# Side-chain replacements in a nanobody against a Photorhabdus protein

The target is a protein from Photorhabdus luminescens subsp. laumondii TTO1, genome segment 11/17.

Target sequence: MQKIRLWIISNYNYPVIVNNESLVVDIDTDKSIARFTVWDDLSCMLEILDVDTEKYIINERRELASDNEVIEAFKEFHSLLN

Starting nanobody, numbered sequentially along its chain: EVQLVESGGGLVQPGGSLRLSCAASGFTFSRNTMGWFRQAPGQEREFVALIRFLSGGTDYEDSAKGRFTISRDNAKNTVYLQMNSLKPEDTGVYFCAAIFGPSRDARYYDYWGQGTQVTVSS

In silico complex, binder last:
């Protein structure tokens, strides 16, 4: 978890919230409200809501095996933002 | 640390009213959908109500509509459930829960409180 947090903070300017069991990054764009969550077991949620309808555009859960895989998932998540 | 702490439960006669509160900390309350669920003995947790963070829009299970009102106060990190015209069928443990986008499905909620008991009996 610490490697993932440090990498995100080093590459982006989004607020990162760390709690006992998870790391959460919220990102707003003109069209989207998005959240990336990773838990201690390296499960992740990639969530993007349409700002006008509040409906999910992306709602994906992933079970990953390493911090590097989580970092790649975050890059993919970021690339899907409008 | 994420915490959701319910209060306001108790014993009430049929037709009575209760107001539940849920104090939240350890996450960005104003950026989460908040929900209430209830669980009767021997049953699964059932959806009661939710309130969205962006629009403030609400959703209710059928029997709660017209009797229950969910509301939130982002300045106090608190969600409420005003329950009027209570019936014995409303008896159960009421849980506050948090999720990003709206859902009626308890399995999608990320954070849960310990629950507060509501008993409606004569």
């Amino acid at each position: 978890m610490q490697k993932i947090r440090l990498w995100i903070i080093s590459n982006y300017n989004y607020p990162v919230i760390v709690n006992n069991e998870s790391l959460v990054v919220d990102i707003d764009t003109d069209k989207s409200i998005a959240r990336f969550t990773v838990w201690d077991d390296l499960s992740c949620m990639l969530e993007i809501l349409d700002v006008d309808t509040e409906k999910y555009i992306i709602n994906e859960r992933r079970e990953l095996a390493s911090d590097n895989e989580v970092i790649e998932a975050f890059k993919e998540f970021h690339s899907l933002l409008n | 640390e994420v915490q959701l702490v319910e209060s306001g439960g108790g014993l009430v006669q049929p037709g009575g009213s209760l107001r539940l509160s849920c104090a939240a900390s350890g996450f960005t309350f104003s950026r989460n959908t908040m929900g209430w669920f209830r669980q009767a003995p021997g049953q699964e947790r059932e959806f009661v109500a939710l309130i969205r963070f962006l629009s403030g829009g609400t959703d209710y299970e059928d029997s709660a509509k017209g009797r229950f009102t969910i509301s939130r106060d982002n300045a106090k990190n608190t969600v409420y459930l005003q329950m009027n015209s209570l019936k014995p069928e409303d008896t159960g443990v009421y849980f506050c829960a948090a999720i990003f986008g709206p859902s009626r499905d308890a399995r999608y909620y990320d954070y849960w409180g310990q629950g507060t008991q509501v008993t409606v009996s004569s």

All structures here, and all verdicts on binding, are computed rather than measured.

1. R52G against the starting design: the predicted binding advantage goes to the variant. The binder's R52, in CDR2, rests against target E54, whereas glycine makes no lasting contact. Nearby, binder L54 loses its packing with target V51 and its backbone hydrogen bond to E54. These losses do not explain the gain, though removing a bulky side chain may let the loop settle more comfortably. The variant becomes the current lead.

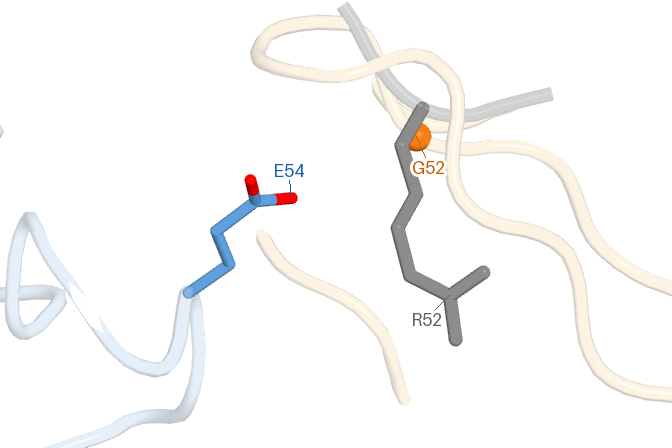
R52G beside target E54, with the old side chain in gray, the new residue in orange and the target in blue. Throughout, dashed lines are the polar contacts of just the one model drawn; a bond that most other predictions lack is treated as absent in the text.

2. F100W is expected to weaken binding greatly. In CDR3, the binder's F100 lies against target I33, A34, R35, E47 and L49, a patch that offers nonpolar groups and the carbon stems of charged side chains. With tryptophan, the binder cannot be placed reliably. The site may fit a single ring too closely to accept the larger indole, and F100 stays.

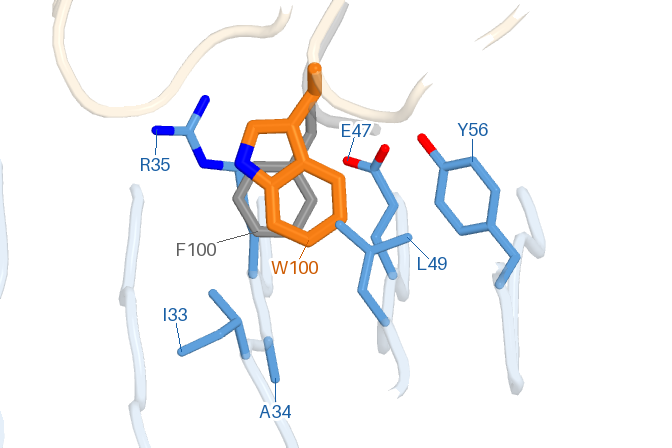
F100W among target I33, A34, R35, E47, L49 and Y56.

3. Applied to the current lead, L54M/P102R is predicted to be very detrimental to binding. Binder M54 keeps leucine's packing with target I33 and E54 and adds a backbone hydrogen bond to E54. In CDR3, R102 leans on target E54, where proline only grazes L49, E54 and Y56. The contacts do not account for the drop. Losing proline's rigidity might, but neither replacement is tested alone, and both are discarded.

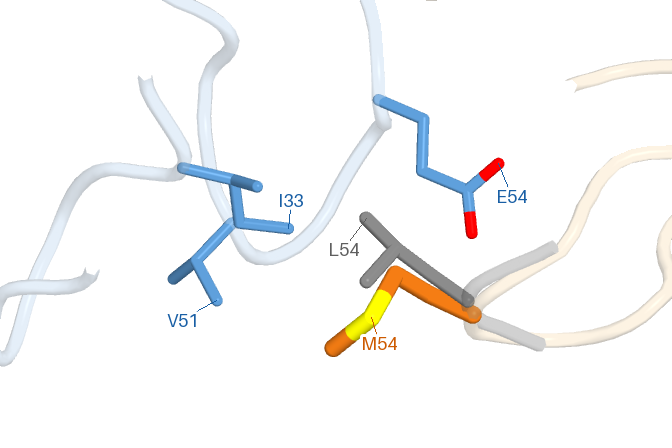
L54M with target I33, V51 and E54.

4. In modelled binding, R31W/P102Y makes the binder far inferior to the current lead. The binder's R31, in CDR1, forms salt bridges with target D26 and D28 and a backbone hydrogen bond to R35, while binder P102 is peripheral. The variant has no dependable bound arrangement. Tryptophan cannot supply the positive charge that suits those aspartates, although the tyrosine may share the blame.

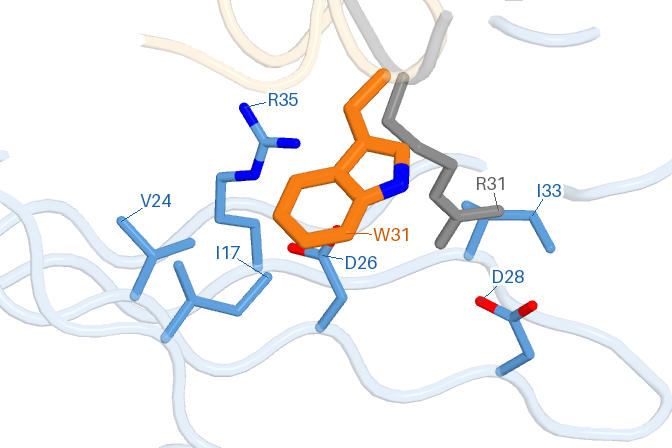
R31W overlaid on the lead's pose, with target I17, V24, D26, D28, I33 and R35.

5. Variant R31F/L54F, assessed against the target, shows a large loss in predicted affinity. Binder R31 again gives up its charge, and binder L54 trades a branched side chain for a broad ring beside target I33 and E54. The resulting complex is too uncertain to read. Lost salt bridges, crowding in CDR2 or both could be responsible.

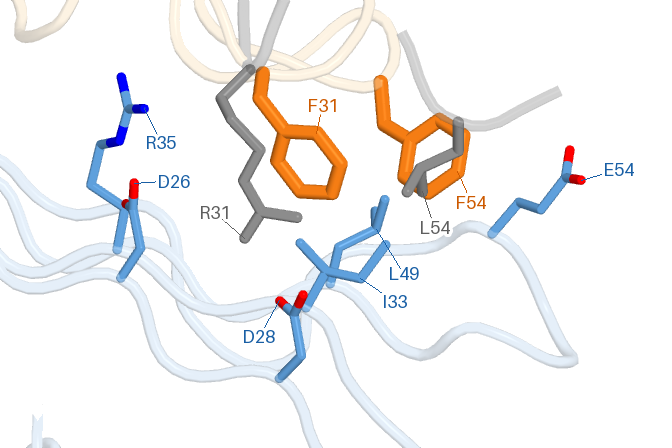
R31F/L54F with target D26, D28, I33, R35, L49 and E54.

6. F100Q/G101V versus the current lead: a wide predicted advantage to the lead. Glutamine puts a polar amide in place of the ring covering the patch around target I33 and L49. Valine adds a branched side chain at binder G101, which makes a backbone hydrogen bond to target Y56. No trustworthy placement emerges, and either replacement could disturb this stretch of CDR3.

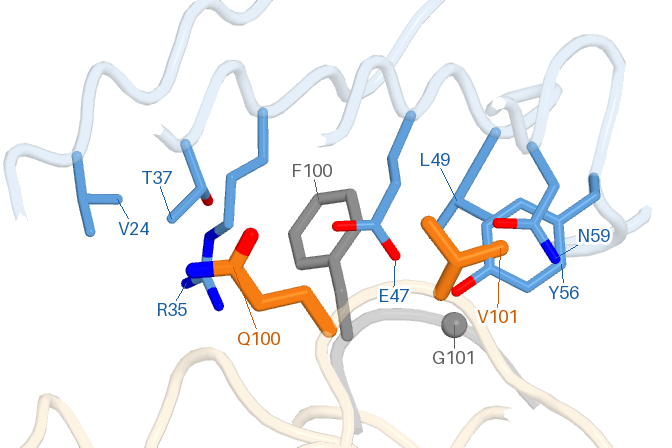
F100Q/G101V overlaid on the lead's pose, with target V24, R35, T37, E47, L49, Y56 and N59.

7. F53I is expected to weaken binding sharply. The binder's F53, in CDR2, presses on target I33 and L49, which binder F100 also touches. Isoleucine is hydrophobic too, yet the variant finds no convincing position on the target. Since this replacement stands alone, it suggests that the site needs the reach or flat shape of the ring as well as a nonpolar surface.

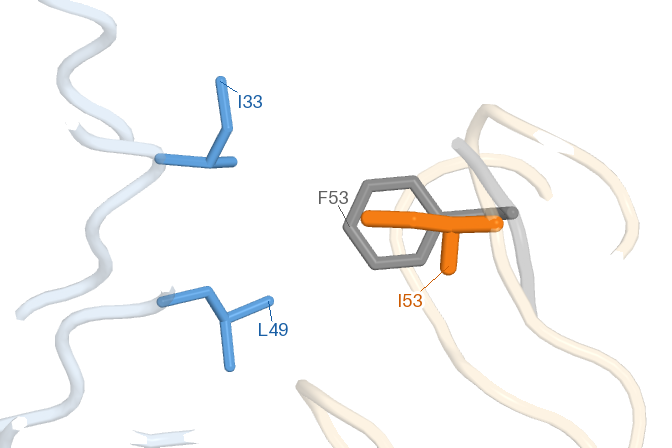
F53I overlaid on the lead's pose, with target I33 and L49.

8. In this binder, D110W is predicted to be roughly neutral for binding. D110, late in CDR3, only brushes target W39, whereas tryptophan packs against both W39 and M45. The added contact brings no clear benefit, perhaps because much of the ring stays exposed at the rim of the interface. The current lead keeps D110.

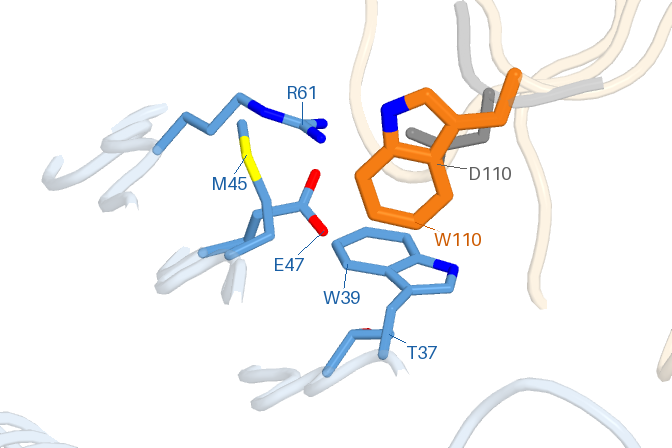
D110W with target T37, W39, M45, E47 and R61.

9. For binding the target, T28I/R31Y is computed to leave the binder far behind the current lead. Binder T28, in CDR1, scarcely reaches target I17, while R31 holds the salt bridges to target D26 and D28. The variant's placement is unresolved. Each aromatic tried at position 31 accompanies a large loss, which points to a need for charge, though each comes with a second replacement.

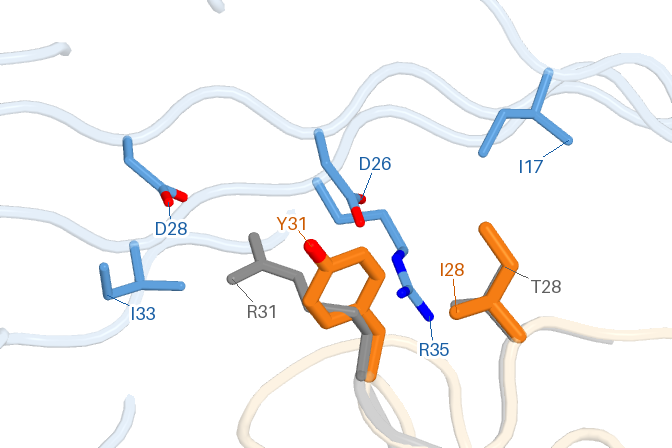
T28I/R31Y overlaid on the lead's pose, with target I17, D26, D28, I33 and R35.

10. Variant F53L/S55N registers a steep loss in computed affinity. Leucine removes the binder's ring from target I33 and L49. Asparagine replaces binder S55, a CDR2 residue that has both a backbone hydrogen bond and a further hydrogen bond to target E54. No reliable complex shows the new contacts. The F53I result makes the missing ring a reasonable suspect, but this pair cannot separate the two effects.

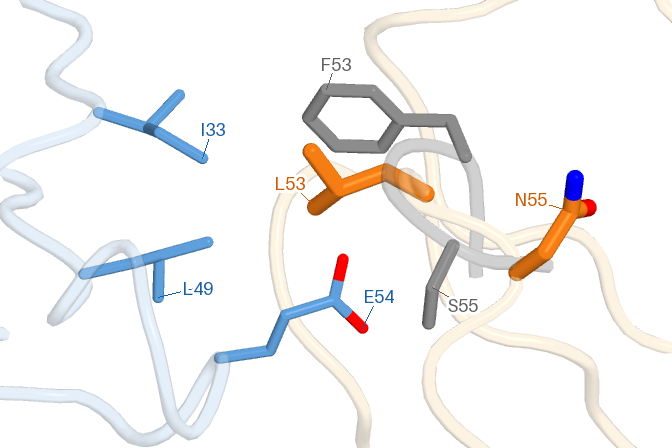
F53L/S55N with target I33, L49 and E54.

11. G26S/G101F against the current lead: the prediction strongly favors the lead. Binder G26, in CDR1, makes only glancing contact with target N19, while binder G101 has its backbone hydrogen bond to target Y56. The variant cannot be positioned with confidence. As with valine, a side chain at 101 may obstruct a close backbone approach, although neither case isolates that position.

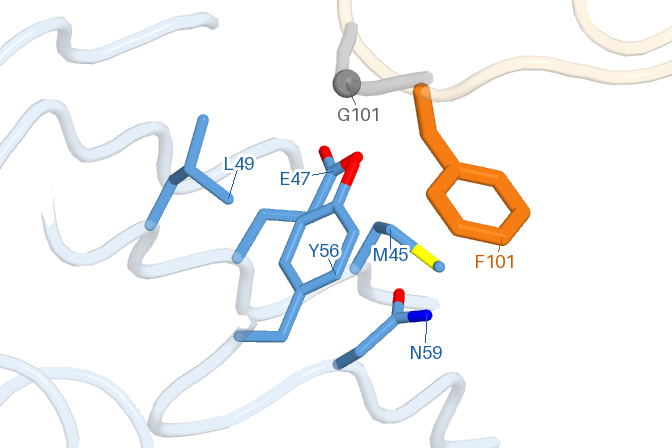
G101F with target M45, E47, L49, Y56 and N59.

12. F53P/D110Q is expected to reduce binding severely. Proline takes the binder's aromatic ring away from target I33 and L49 and constrains the CDR2 backbone. Glutamine alters a binder position that only skims target W39. The bound geometry is uncertain, but the earlier single replacements at these two positions make F53P the likelier cause.

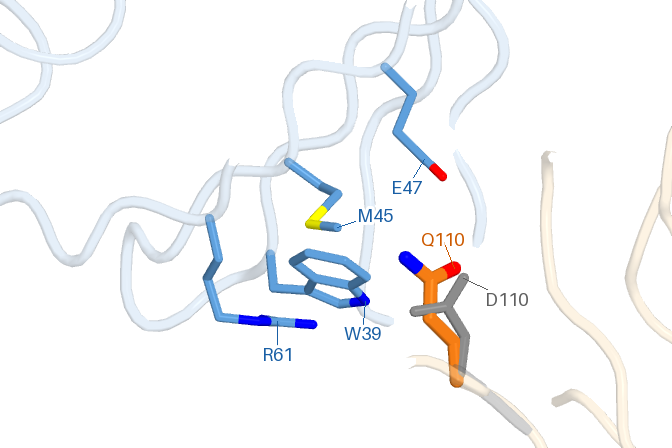
D110Q overlaid on the lead's pose, with target W39, M45, E47 and R61.

13. Applied to the current lead, I99G/Y108N is predicted to benefit binding. In CDR3, I99 lightly touches target Y56, and glycine gives up that contact. Binder Y108 has no persistent partner, whereas N108 hydrogen-bonds to target N59, a natural pairing for two amides. Binder D110 also settles against target W39. The smaller residues may let the loop seat better, but credit belongs to the pair, and both join R52G in the current lead.

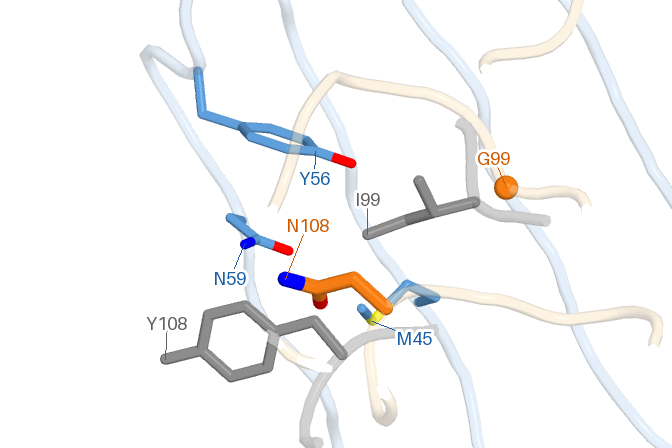
I99G/Y108N with target M45, Y56 and N59.

14. In predicted binding, G99I/R104G makes the binder much poorer than the current lead. Neither G99 nor R104 of the binder touches the target consistently, and the variant yields no credible placement, so contacts offer no explanation. Earlier leads tolerate I99. The cause may therefore be a role for R104 in shaping CDR3, or a poor fit of isoleucine in the altered loop.

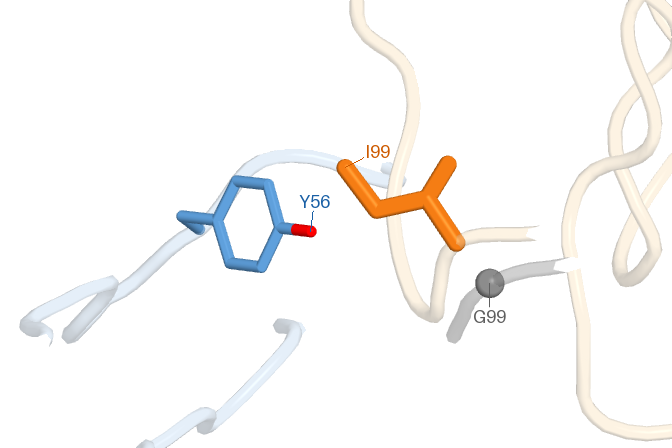
G99I beside target Y56.

15. Variant N32H, evaluated against the target, gives a loss in predicted affinity. The binder's N32, in CDR1, hydrogen-bonds to target R35, and histidine does too, so the contacts leave the difference unexplained. The compact amide may simply fit beside the arginine better than an imidazole ring does. N32 is retained.

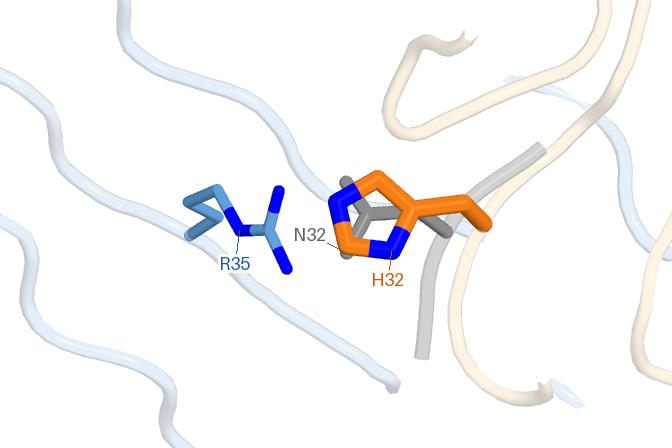
N32H beside target R35.

16. S30R/N108Y versus the current lead: a large computed binding advantage to the lead. Binder position 30, in CDR1, has no stable target contact as either serine or arginine. Restoring tyrosine at 108 exchanges the hydrogen bond to target N59 for packing against Y56 and N59. This fits a preference for a small polar partner there, though an indirect effect of R30 cannot be excluded.

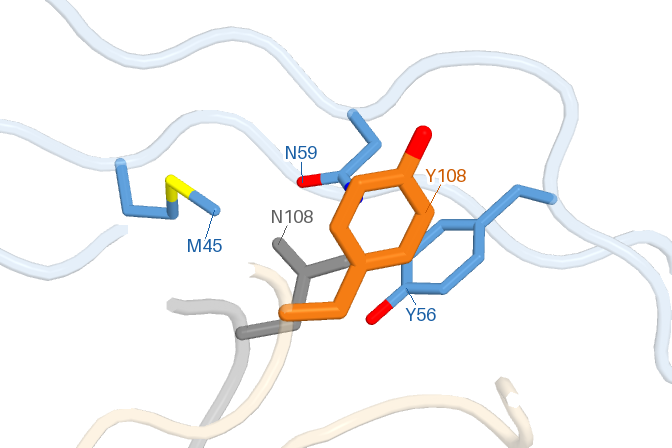
N108Y with target M45, Y56 and N59.

17. S55N/A106L is expected to improve binding. Binder N55 keeps the backbone hydrogen bond to target E54 and trades serine's other bond for one to the backbone of target D52, plausibly through its longer reach. Binder F53 and L54 gain backbone hydrogen bonds to target E54, and binder P102 now packs against it. Position 106, in CDR3, has no steady contact before or after, but may help indirectly. Both replacements are kept, and the result suggests that F53L drives the loss in variant 10.

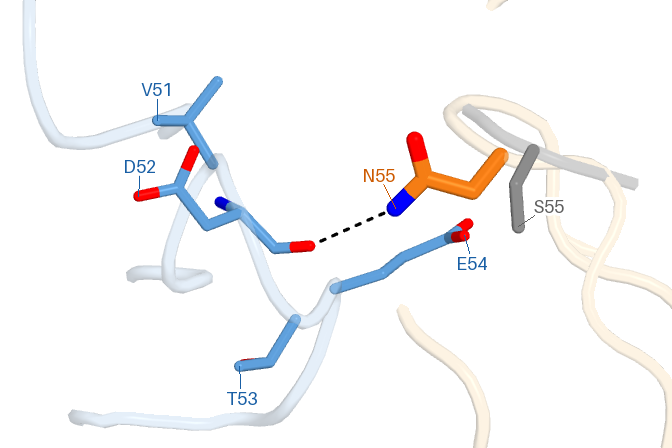
S55N with target V51, D52, T53 and E54.

The best design overall is variant 17, which carries R52G/S55N/I99G/A106L/Y108N. It is predicted to bind far better than the starting nanobody, and its interface is modelled with confidence.

Final sequence: EVQLVESGGGLVQPGGSLRLSCAASGFTFSRNTMGWFRQAPGQEREFVALIGFLNGGTDYEDSAKGRFTISRDNAKNTVYLQMNSLKPEDTGVYFCAAGFGPSRDLRNYDYWGQGTQVTVSS

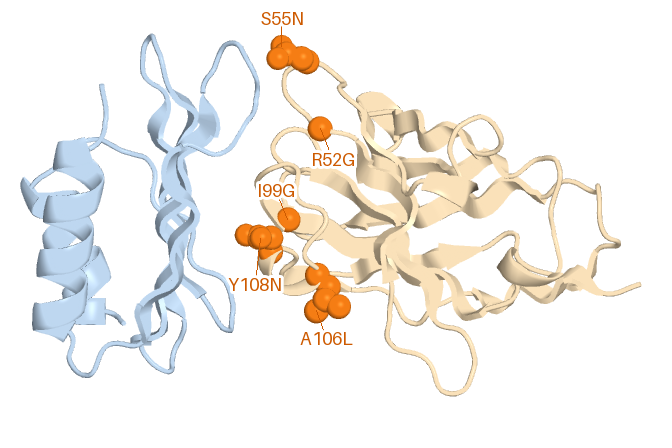
The whole final complex, with the target in pale blue, the binder in pale orange and the side chains that differ from the start as orange spheres.

The predictions favor a binder that covers target I33 and L49 with phenylalanines at 53 and 100, supported by L54 against target I33, V51 and E54. Around this nonpolar center they favor well-matched polar side chains: R31 for a salt bridge to target D28, and asparagines at 32, 55 and 108 for hydrogen bonds to target R35, the D52 backbone and N59, respectively. Backbone hydrogen bonds tie binder residues 53 to 55 to target E54, and binder G101 to target Y56. Glycine is preferred to arginine at binder position 52, while G99 with N108, and N55 with L106, are supported only as pairs.

The clearest things to avoid in the binder are an aliphatic residue at 53, a larger ring at 100 and histidine at 32. Paired replacements also argue against aromatics at 31, bulk at 101 and giving up P102. Extra packing alone, as with tryptophan at 110, brings no predicted gain.